Target: HTH-type transcriptional regulator from Gordonia, possibly a single domain of it.

Target sequence: MPLDPAAPPDSERLAPVHRLLVLAEQYPEVYRILVGRSTGGMVLRSTRDLVERLLTEQMAGRLEVAEQDFAATIAFLSWGVVGMQAAIADSGGALTARRAYDIVAGLLAPAEP

Starting binder, a nanobody numbered sequentially along the chain: QVQLQESGGGLVQAGGSLRLSCAASGRTSSIYFMGWFRQAPGKEREFVATVIWNGGITVYADFVKGRFTLSRDNAKNMVYLQMNSLKPEDTAVYYCGALAPTRGRRILGVFLYWGQGTQVTVSS

Computed backbone of the complex, before any changes:
Amino acid sequence: MPLDPAAPPDSERLAPVHRLLVLAEQYPEVYRILVGRSTGGMVLRSTRDLVERLLTEQMAGRLEVAEQDFAATIAFLSWGVVGMQAAIADSGGALTARRAYDIVAGLLAPAEP
Amino acid sequence: QVQLQESGGGLVQAGGSLRLSCAASGRTSSIYFMGWFRQAPGKEREFVATVIWNGGITVYADFVKGRFTLSRDNAKNMVYLQMNSLKPEDTAVYYCGALAPTRGRRILGVFLYWGQGTQVTVSS
Repeated sequence: MPLDPAAPPDSERLAPVHRLLVLAEQYPEVYRILVGRSTGGMVLRSTRDLVERLLTEQMAGRLEVAEQDFAATIAFLSWGVVGMQAAIADSGGALTARRAYDIVAGLLAPAEP
Repeated sequence: QVQLQESGGGLVQAGGSLRLSCAASGRTSSIYFMGWFRQAPGKEREFVATVIWNGGITVYADFVKGRFTLSRDNAKNMVYLQMNSLKPEDTAVYYCGALAPTRGRRILGVFLYWGQGTQVTVSS
């Protein structure tokens, strides 16, 4: 019985991030296990590594950073996404994926308009 | 796509045991985790046990308290849930769930896939 959320549009600047945040909103019991406060370090690191791999593949052309800075930017973003997933999952519905995404996207606003 | 098929449910007396099986098929090479959730009538689906596929790390819900053991067969993309010391409170439909990236052009597609469920009924 799949209940797949509608995918955020690919045209959205940070669409891959938004999709990852939607998962935490839709399945908070799962994400509390994967990224929650009592989650073991090996599981937490494994989940962050997955996020890093996915973002490395999907964020090309979506970040306004120098090519030599891309990998470091993704490493940083992957921890931020995991942290936001935890916040969403622990919020009891008070923090939506849309609000969390807008926060992340706002912090990562292009340096050059 | 990942397809999941559960088996092994049934009716058992309190104190008894059951073994649940879940087989994954389709594009299984990218499964991140595979595990068990359950849903009693009128309640939300709750986590039971999972294995993180890379590294084989198992995670259990607190209520399990050693009564259930999760194992896997990597070659067959199977997980098993051995359920011992069953209580009436364990009565639920047990769903196999798997989290995996999916193929897409430029769209990140990480989805939680579900089986159709297998009924476990524990009589007092």

Every structure and outcome below comes from computer modelling, not from a laboratory measurement.

## Trial 1: position 112

The swap is leucine 112 to isoleucine, in the binder's third binding loop (CDR3). In the parent, here the starting design, Leu112 packs against the target's Tyr27.

The swap is predicted to improve binding, and the new design becomes the parent. Ile112 keeps Tyr27 and adds the target's Val30, which the binder's Trp114 now reaches too. The extra nonpolar contact is a plausible reason for the gain.

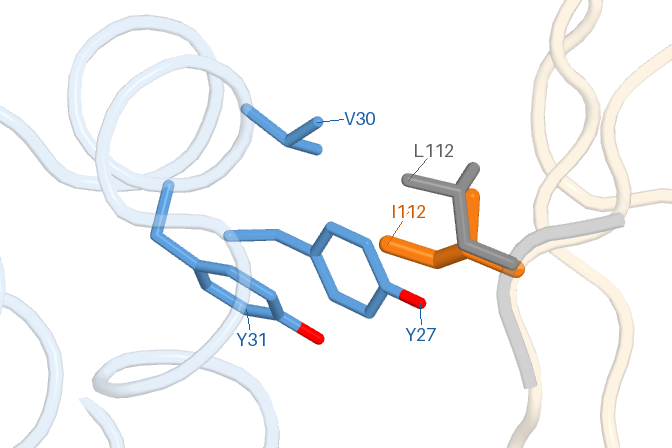
Leucine 112 to isoleucine, with the old side chain in gray, the new one in orange and the target's Tyr27, Val30 and Tyr31 in blue. Dashes in these pictures mark polar contacts in a single prediction; a bond that most other predictions lack is treated as absent in the text.

## Trial 2: positions 32, 102 and 112

Three swaps come together: tyrosine 32 to aspartate, threonine 102 to valine, and isoleucine 112 to valine. Tyr32, in CDR1, packs on the target's Leu34, Ser46, Thr47 and Leu50 and hydrogen-bonds to Ser46 and Thr47. Thr102 has no steady contact, while Ile112 covers Tyr27 and Val30.

The trio scores far below the parent, which stays. The model finds no placement it trusts, so there are no new contacts to read. Aspartate's negative charge probably suits the leucines near position 32 poorly, but the trial cannot separate the three swaps.

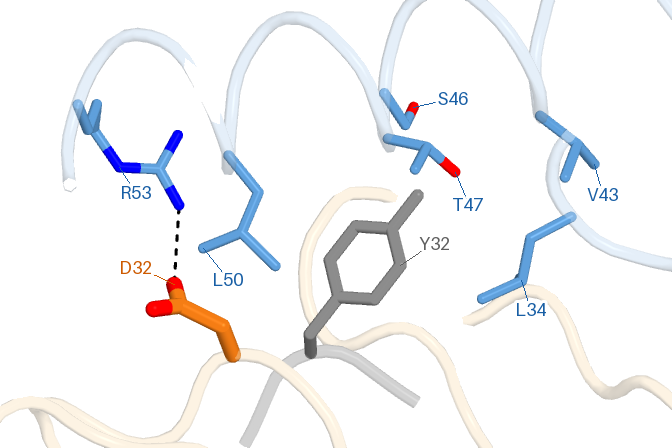
Tyrosine 32 to aspartate, near the target's Leu34, Ser46, Thr47 and Leu50.

## Trial 3: position 33

Phenylalanine 33 to valine is a lone swap in CDR1. Phe33 packs on the target's Val30 and Leu34.

It is predicted to be very harmful, and the parent is kept. No reliable pose emerges for the variant. Valine is also nonpolar, so the likely problem is size: it is much smaller than phenylalanine and has no ring to spread over Val30 and Leu34.

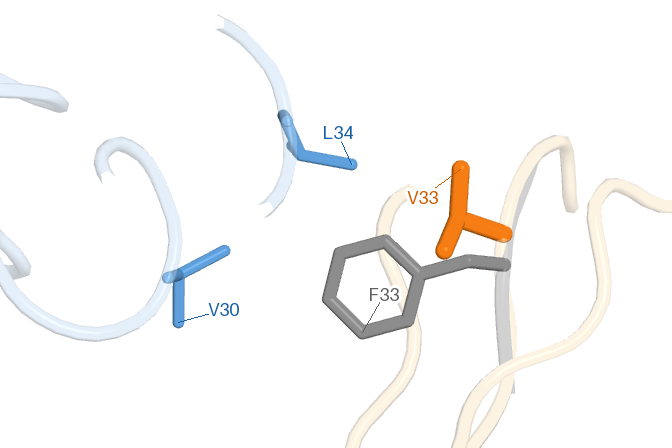
Phenylalanine 33 to valine, beside the target's Val30 and Leu34.

## Trial 4: positions 32, 112 and 113

The swaps are tyrosine 32 to serine, isoleucine 112 to tyrosine, and tyrosine 113 to isoleucine. Tyr32 has the packing and hydrogen bonds described in trial 2, Ile112 sits on the target's Tyr27 and Val30, and Tyr113 only grazes Met1.

The combination comes out far behind in the prediction, and the parent stands. Again the modelled complex is too uncertain to give contacts. Serine can still form hydrogen bonds, but it is too small to replace tyrosine's packing, which may be part of the trouble.

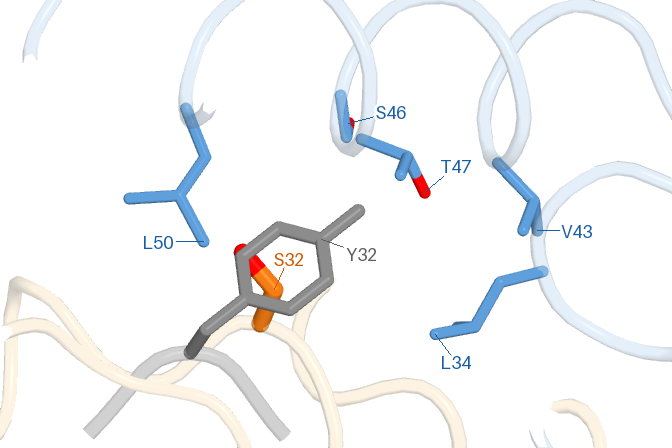
Tyrosine 32 to serine, near the target's Leu34, Ser46, Thr47 and Leu50.

## Trial 5: positions 32, 105 and 111

Here tyrosine 32 becomes leucine, arginine 105 becomes leucine, and phenylalanine 111 becomes serine. Of the three, only Tyr32 has steady contacts in the parent, the same ones as before.

This variant is predicted to impair binding severely, so the parent does not change. No dependable pose is available. Leucine is nonpolar but lacks both the aromatic ring and the hydroxyl of tyrosine, a possible reason, though the other two swaps may contribute.

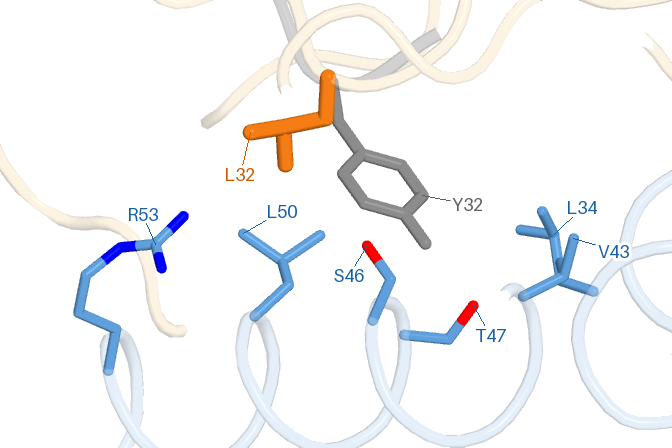
Tyrosine 32 to leucine, with the variant laid onto the earlier design's pose, near the target's Leu34, Ser46, Thr47 and Leu50.

## Trial 6: positions 32, 104 and 110

The swaps are tyrosine 32 to phenylalanine, glycine 104 to serine, and valine 110 to leucine. Tyr32 has its usual packing and hydrogen bonds. Gly104 has no steady contact, and Val110, in CDR3, packs on the target's Leu23 and Leu54.

The set scores above the parent and replaces it. Phe32 still packs on Ser46, Thr47 and Leu50, but gives up Leu34 and the hydrogen bonds. Leu110 keeps both its contacts and adds Leu50, while Ser104 touches nothing steadily. Leucine's greater nonpolar reach may outweigh the lost hydrogen bonds, though the swaps were not tried separately.

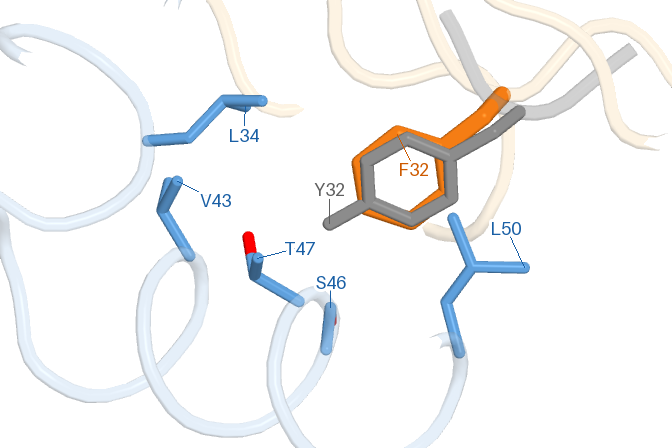
Tyrosine 32 to phenylalanine, near the target's Leu34, Ser46, Thr47 and Leu50.

## Trial 7: positions 99, 101 and 110

Three CDR3 swaps are made: leucine 99 to tyrosine, proline 101 to arginine, and leucine 110 to phenylalanine. Leu99 lightly brushes the target's Tyr31, Leu34 and Leu50. Pro101 packs on Leu50, and Leu110 on Leu23, Leu50 and Leu54.

The prediction puts this variant far behind, and the parent remains. The model offers no firm pose. A charged arginine beside Leu50 is one likely burden, but the two added aromatic rings could matter as much.

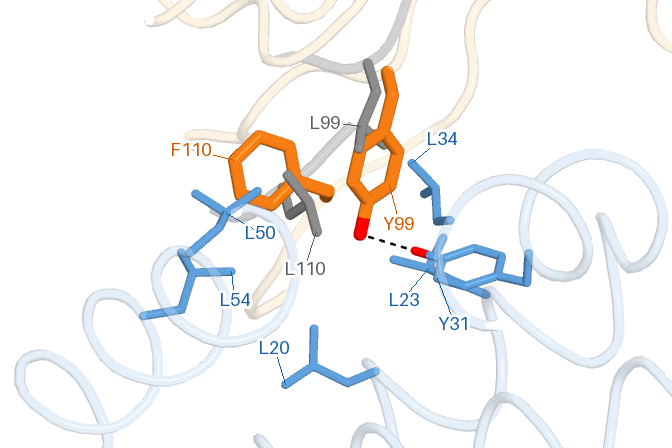
Leucine 110 to phenylalanine and leucine 99 to tyrosine, near the target's Leu20, Leu23, Leu34, Leu50 and Leu54.

## Trial 8: positions 104, 106 and 112

Serine 104 returns to glycine, arginine 106 becomes glycine, and isoleucine 112 becomes phenylalanine. Ser104 has no steady contact, Arg106 just reaches the target's Glu57, and Ile112 packs on Tyr27 and Val30.

Together the swaps are predicted to be harmless, roughly level with the parent, which is kept. Phe112 holds both Tyr27 and Val30, although Trp114 loses Val30. Phenylalanine is nonpolar like isoleucine, which may be why it is tolerated here.

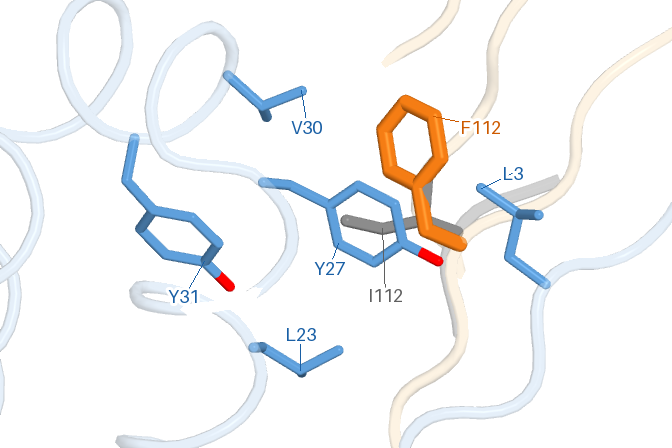
Isoleucine 112 to phenylalanine, near the target's Tyr27, Val30 and Tyr31.

## Trial 9: positions 32, 108 and 112

The swaps are phenylalanine 32 to aspartate, leucine 108 to glycine, and isoleucine 112 to alanine. Phe32 packs on the target's Ser46, Thr47 and Leu50. Leu108 packs on Leu54 and Glu57, and its backbone hydrogen-bonds to Gln58. Ile112 covers Tyr27 and Val30.

Binding is predicted to suffer badly, and the parent holds. No trustworthy pose results. All three swaps remove nonpolar side-chain surface, which probably weakens the packing, but their shares cannot be divided.

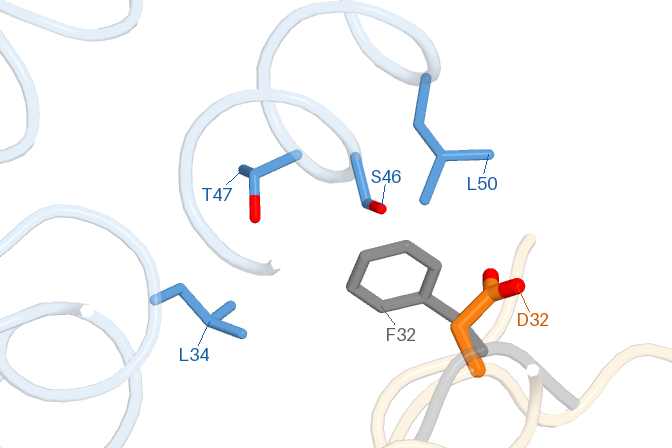
Phenylalanine 32 to aspartate, near the target's Leu34, Ser46, Thr47 and Leu50.

## Trial 10: positions 52, 57 and 112

In CDR2, isoleucine 52 becomes asparagine and isoleucine 57 becomes methionine; in CDR3, isoleucine 112 becomes valine. Ile52 packs on the target's Val43, Ile57 on Met42 and Val43, and Ile112 on Tyr27 and Val30.

The variant scores far below the parent, which stays. Met57 and Val112 keep their contacts, but Asn52 loses Val43 and merely skims Ser46. Elsewhere, Phe33 loses Val30 and Pro101 loses Leu50. Polar asparagine is a poor match for nonpolar Val43, which makes it the likeliest culprit without proving it.

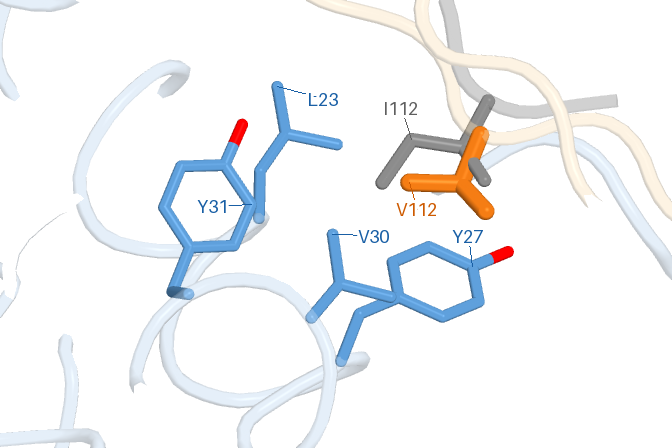
Isoleucine 112 to valine, near the target's Leu23, Tyr27, Val30 and Tyr31.

## Trial 11: position 59

Valine 59 to tryptophan is a single swap in CDR2. Val59 packs on the target's Ile33.

It is predicted to be strongly harmful, so the parent is unchanged. Trp59 leaves Ile33 for Ser38, Thr39 and Gly40. At the same time Pro101 loses Leu50, and Leu108 loses Leu54 and Glu57. Tryptophan is probably too large for valine's place.

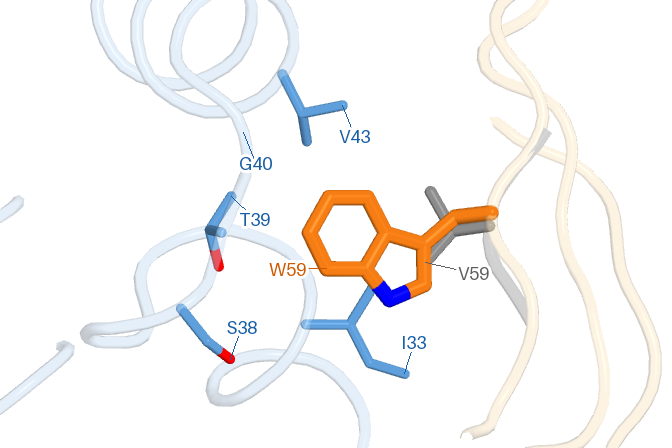
Valine 59 to tryptophan, near the target's Ile33, Ser38, Thr39 and Gly40.

## Trial 12: positions 109, 110 and 112

Glycine 109 becomes arginine, leucine 110 becomes asparagine, and isoleucine 112 becomes proline. Gly109 only skims the target's Leu54 and Gln58, Leu110 packs on Leu23, Leu50 and Leu54, and Ile112 on Tyr27 and Val30.

The trio falls far behind in the prediction, leaving the parent in place. Its pose is too doubtful to interpret. Polar asparagine facing three leucines is a likely weakness, though not an isolated one.

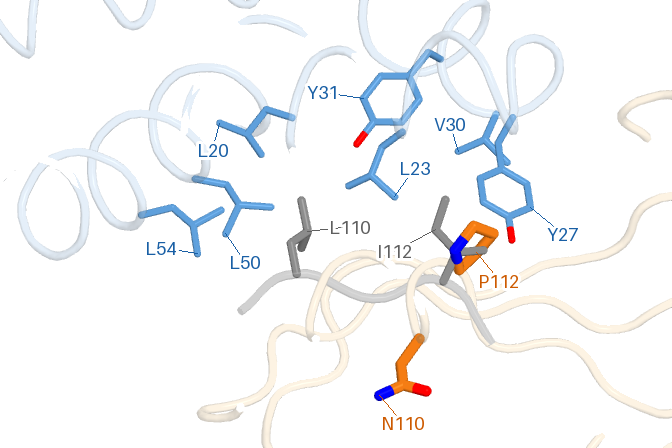
Leucine 110 to asparagine and isoleucine 112 to proline, with the variant laid onto the earlier design's pose, near the target's Leu23, Tyr27, Val30, Leu50 and Leu54.

## Trial 13: positions 108, 110 and 112

Leucine 108 to isoleucine, leucine 110 to phenylalanine, and isoleucine 112 to valine are combined. Leu108 packs on the target's Leu54 and Glu57, with its backbone hydrogen bond to Gln58. Leu110 and Ile112 have the contacts given in trial 12.

The result is predicted to be far worse than the parent, which is retained. Ile108 barely meets Leu54 and Gln58, Phe110 trades Leu23 for Leu20, and Val112 loses Val30. Pro101's contact with Leu50 and Arg103's salt bridge with Glu57 also vanish. All three new side chains are nonpolar, so shape and size, rather than polarity, are the likelier problem.

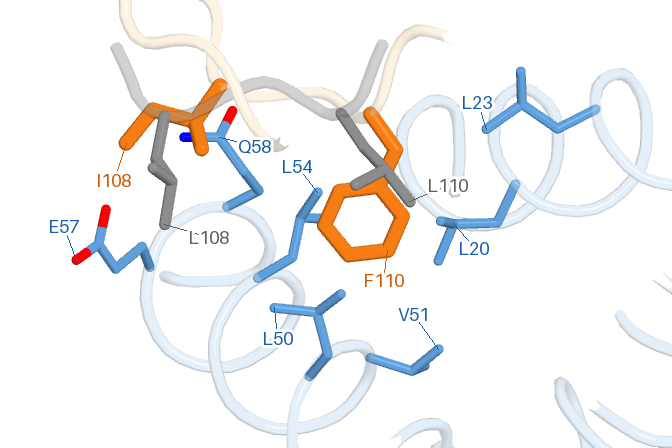
Leucine 110 to phenylalanine and leucine 108 to isoleucine, near the target's Leu20, Leu23, Leu50, Leu54, Glu57 and Gln58.

## Trial 14: position 110

Leucine 110 to lysine is made alone. Leu110 packs on the target's Leu23, Leu50 and Leu54.

Predicted binding drops sharply, and the parent stays. The binder shifts on the target, Lys110 has no steady contact, and Leu108 loses its packing and its backbone hydrogen bond. A positive charge is likely unwelcome among leucines.

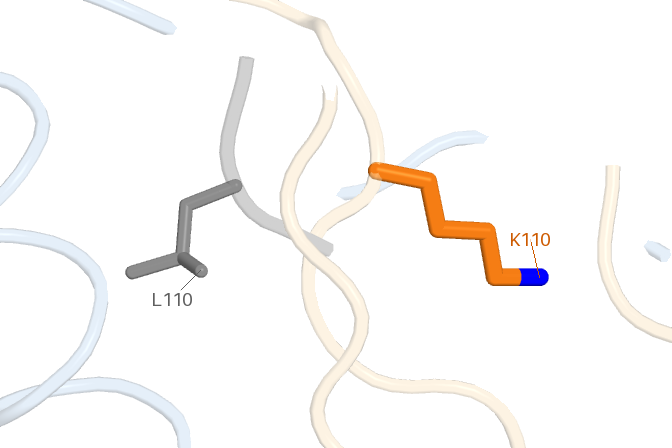
Leucine 110 to lysine, with the old binder laid onto the new pose and no target residue close enough to be drawn.

## Trial 15: position 110

Leucine 110 to tryptophan is another lone swap, starting from the same three leucine contacts.

It too scores far below the parent, which is kept. Trp110 keeps all three leucines and adds Leu20 and Val51. However, Arg45 loses its salt bridge with the target's Glu29, Pro101 loses Leu50, and Leu108 loses Leu54. The large ring system probably wins its contacts by disturbing its neighbors.

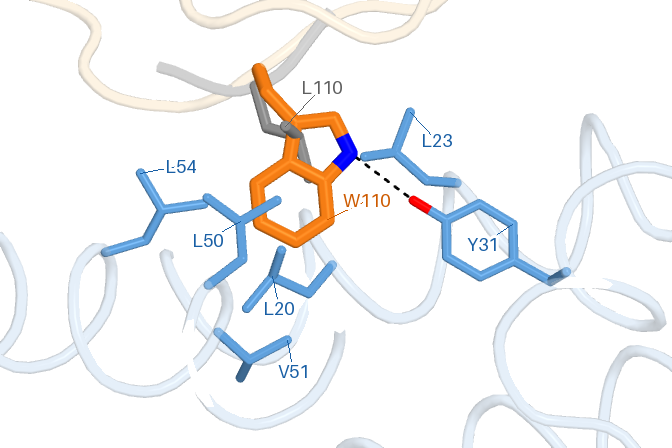
Leucine 110 to tryptophan, near the target's Leu20, Leu23, Leu50, Val51 and Leu54.

## Trial 16: positions 55, 102 and 105

The swaps are glycine 55 to isoleucine in CDR2, and threonine 102 to valine and arginine 105 to aspartate in CDR3. None of the old residues has a steady contact with the target.

The set is predicted to be helpful and becomes the parent. Ile55 now packs on the target's Met42 and Val43, while Val102 and Asp105 still touch nothing steadily. New nonpolar contact from Ile55 is the likeliest source of the gain, but the other two swaps cannot be ruled out.

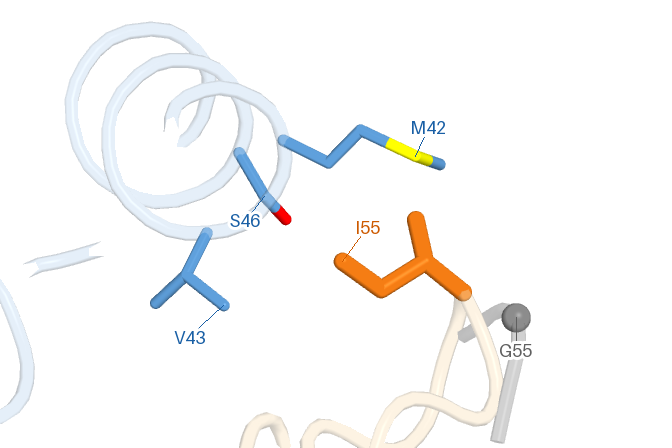
Glycine 55 to isoleucine, near the target's Met42, Val43 and Ser46.

## The best design and what this target wants

The design from trial 16 is the overall best, predicted to be far better than the start.

Final binder sequence: QVQLQESGGGLVQAGGSLRLSCAASGRTSSIFFMGWFRQAPGKEREFVATVIWNIGITVYADFVKGRFTLSRDNAKNMVYLQMNSLKPEDTAVYYCGALAPVRSDRILGLFIYWGQGTQVTVSS

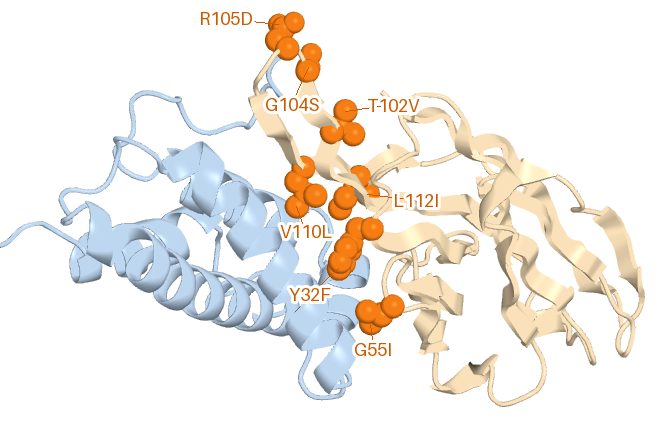
The whole final complex, with the target in pale blue, the binder in pale orange and the side chains that differ from the start as orange spheres.

The predictions favor a binder that lays fitted nonpolar side chains over a largely nonpolar helical surface. Position 33 needs phenylalanine's size against Val30 and Leu34, since valine alone fails. Position 32 appears to want an aromatic ring; aspartate, serine and leucine all sit in failed sets, though never alone.

Position 110 favors leucine among Leu23, Leu50 and Leu54. Lysine and tryptophan each fail alone there, so both charge and excess bulk are best avoided. Position 112 suits isoleucine beside Tyr27 and Val30, and phenylalanine seems tolerable. Valine there appears only in failed sets, so its own effect is unknown.

In CDR2, isoleucines at 52, 55 and 57 cover Met42 and Val43, and position 59 should stay small enough to rest on Ile33. Leu108 is worth keeping for its packing and backbone hydrogen bond, as is Pro101 for its contact with Leu50, though neither was tested alone. Arg45 and Arg103 form modelled salt bridges with Glu29 and Glu57; neither was ever swapped, so keeping them is a cautious choice rather than a tested rule.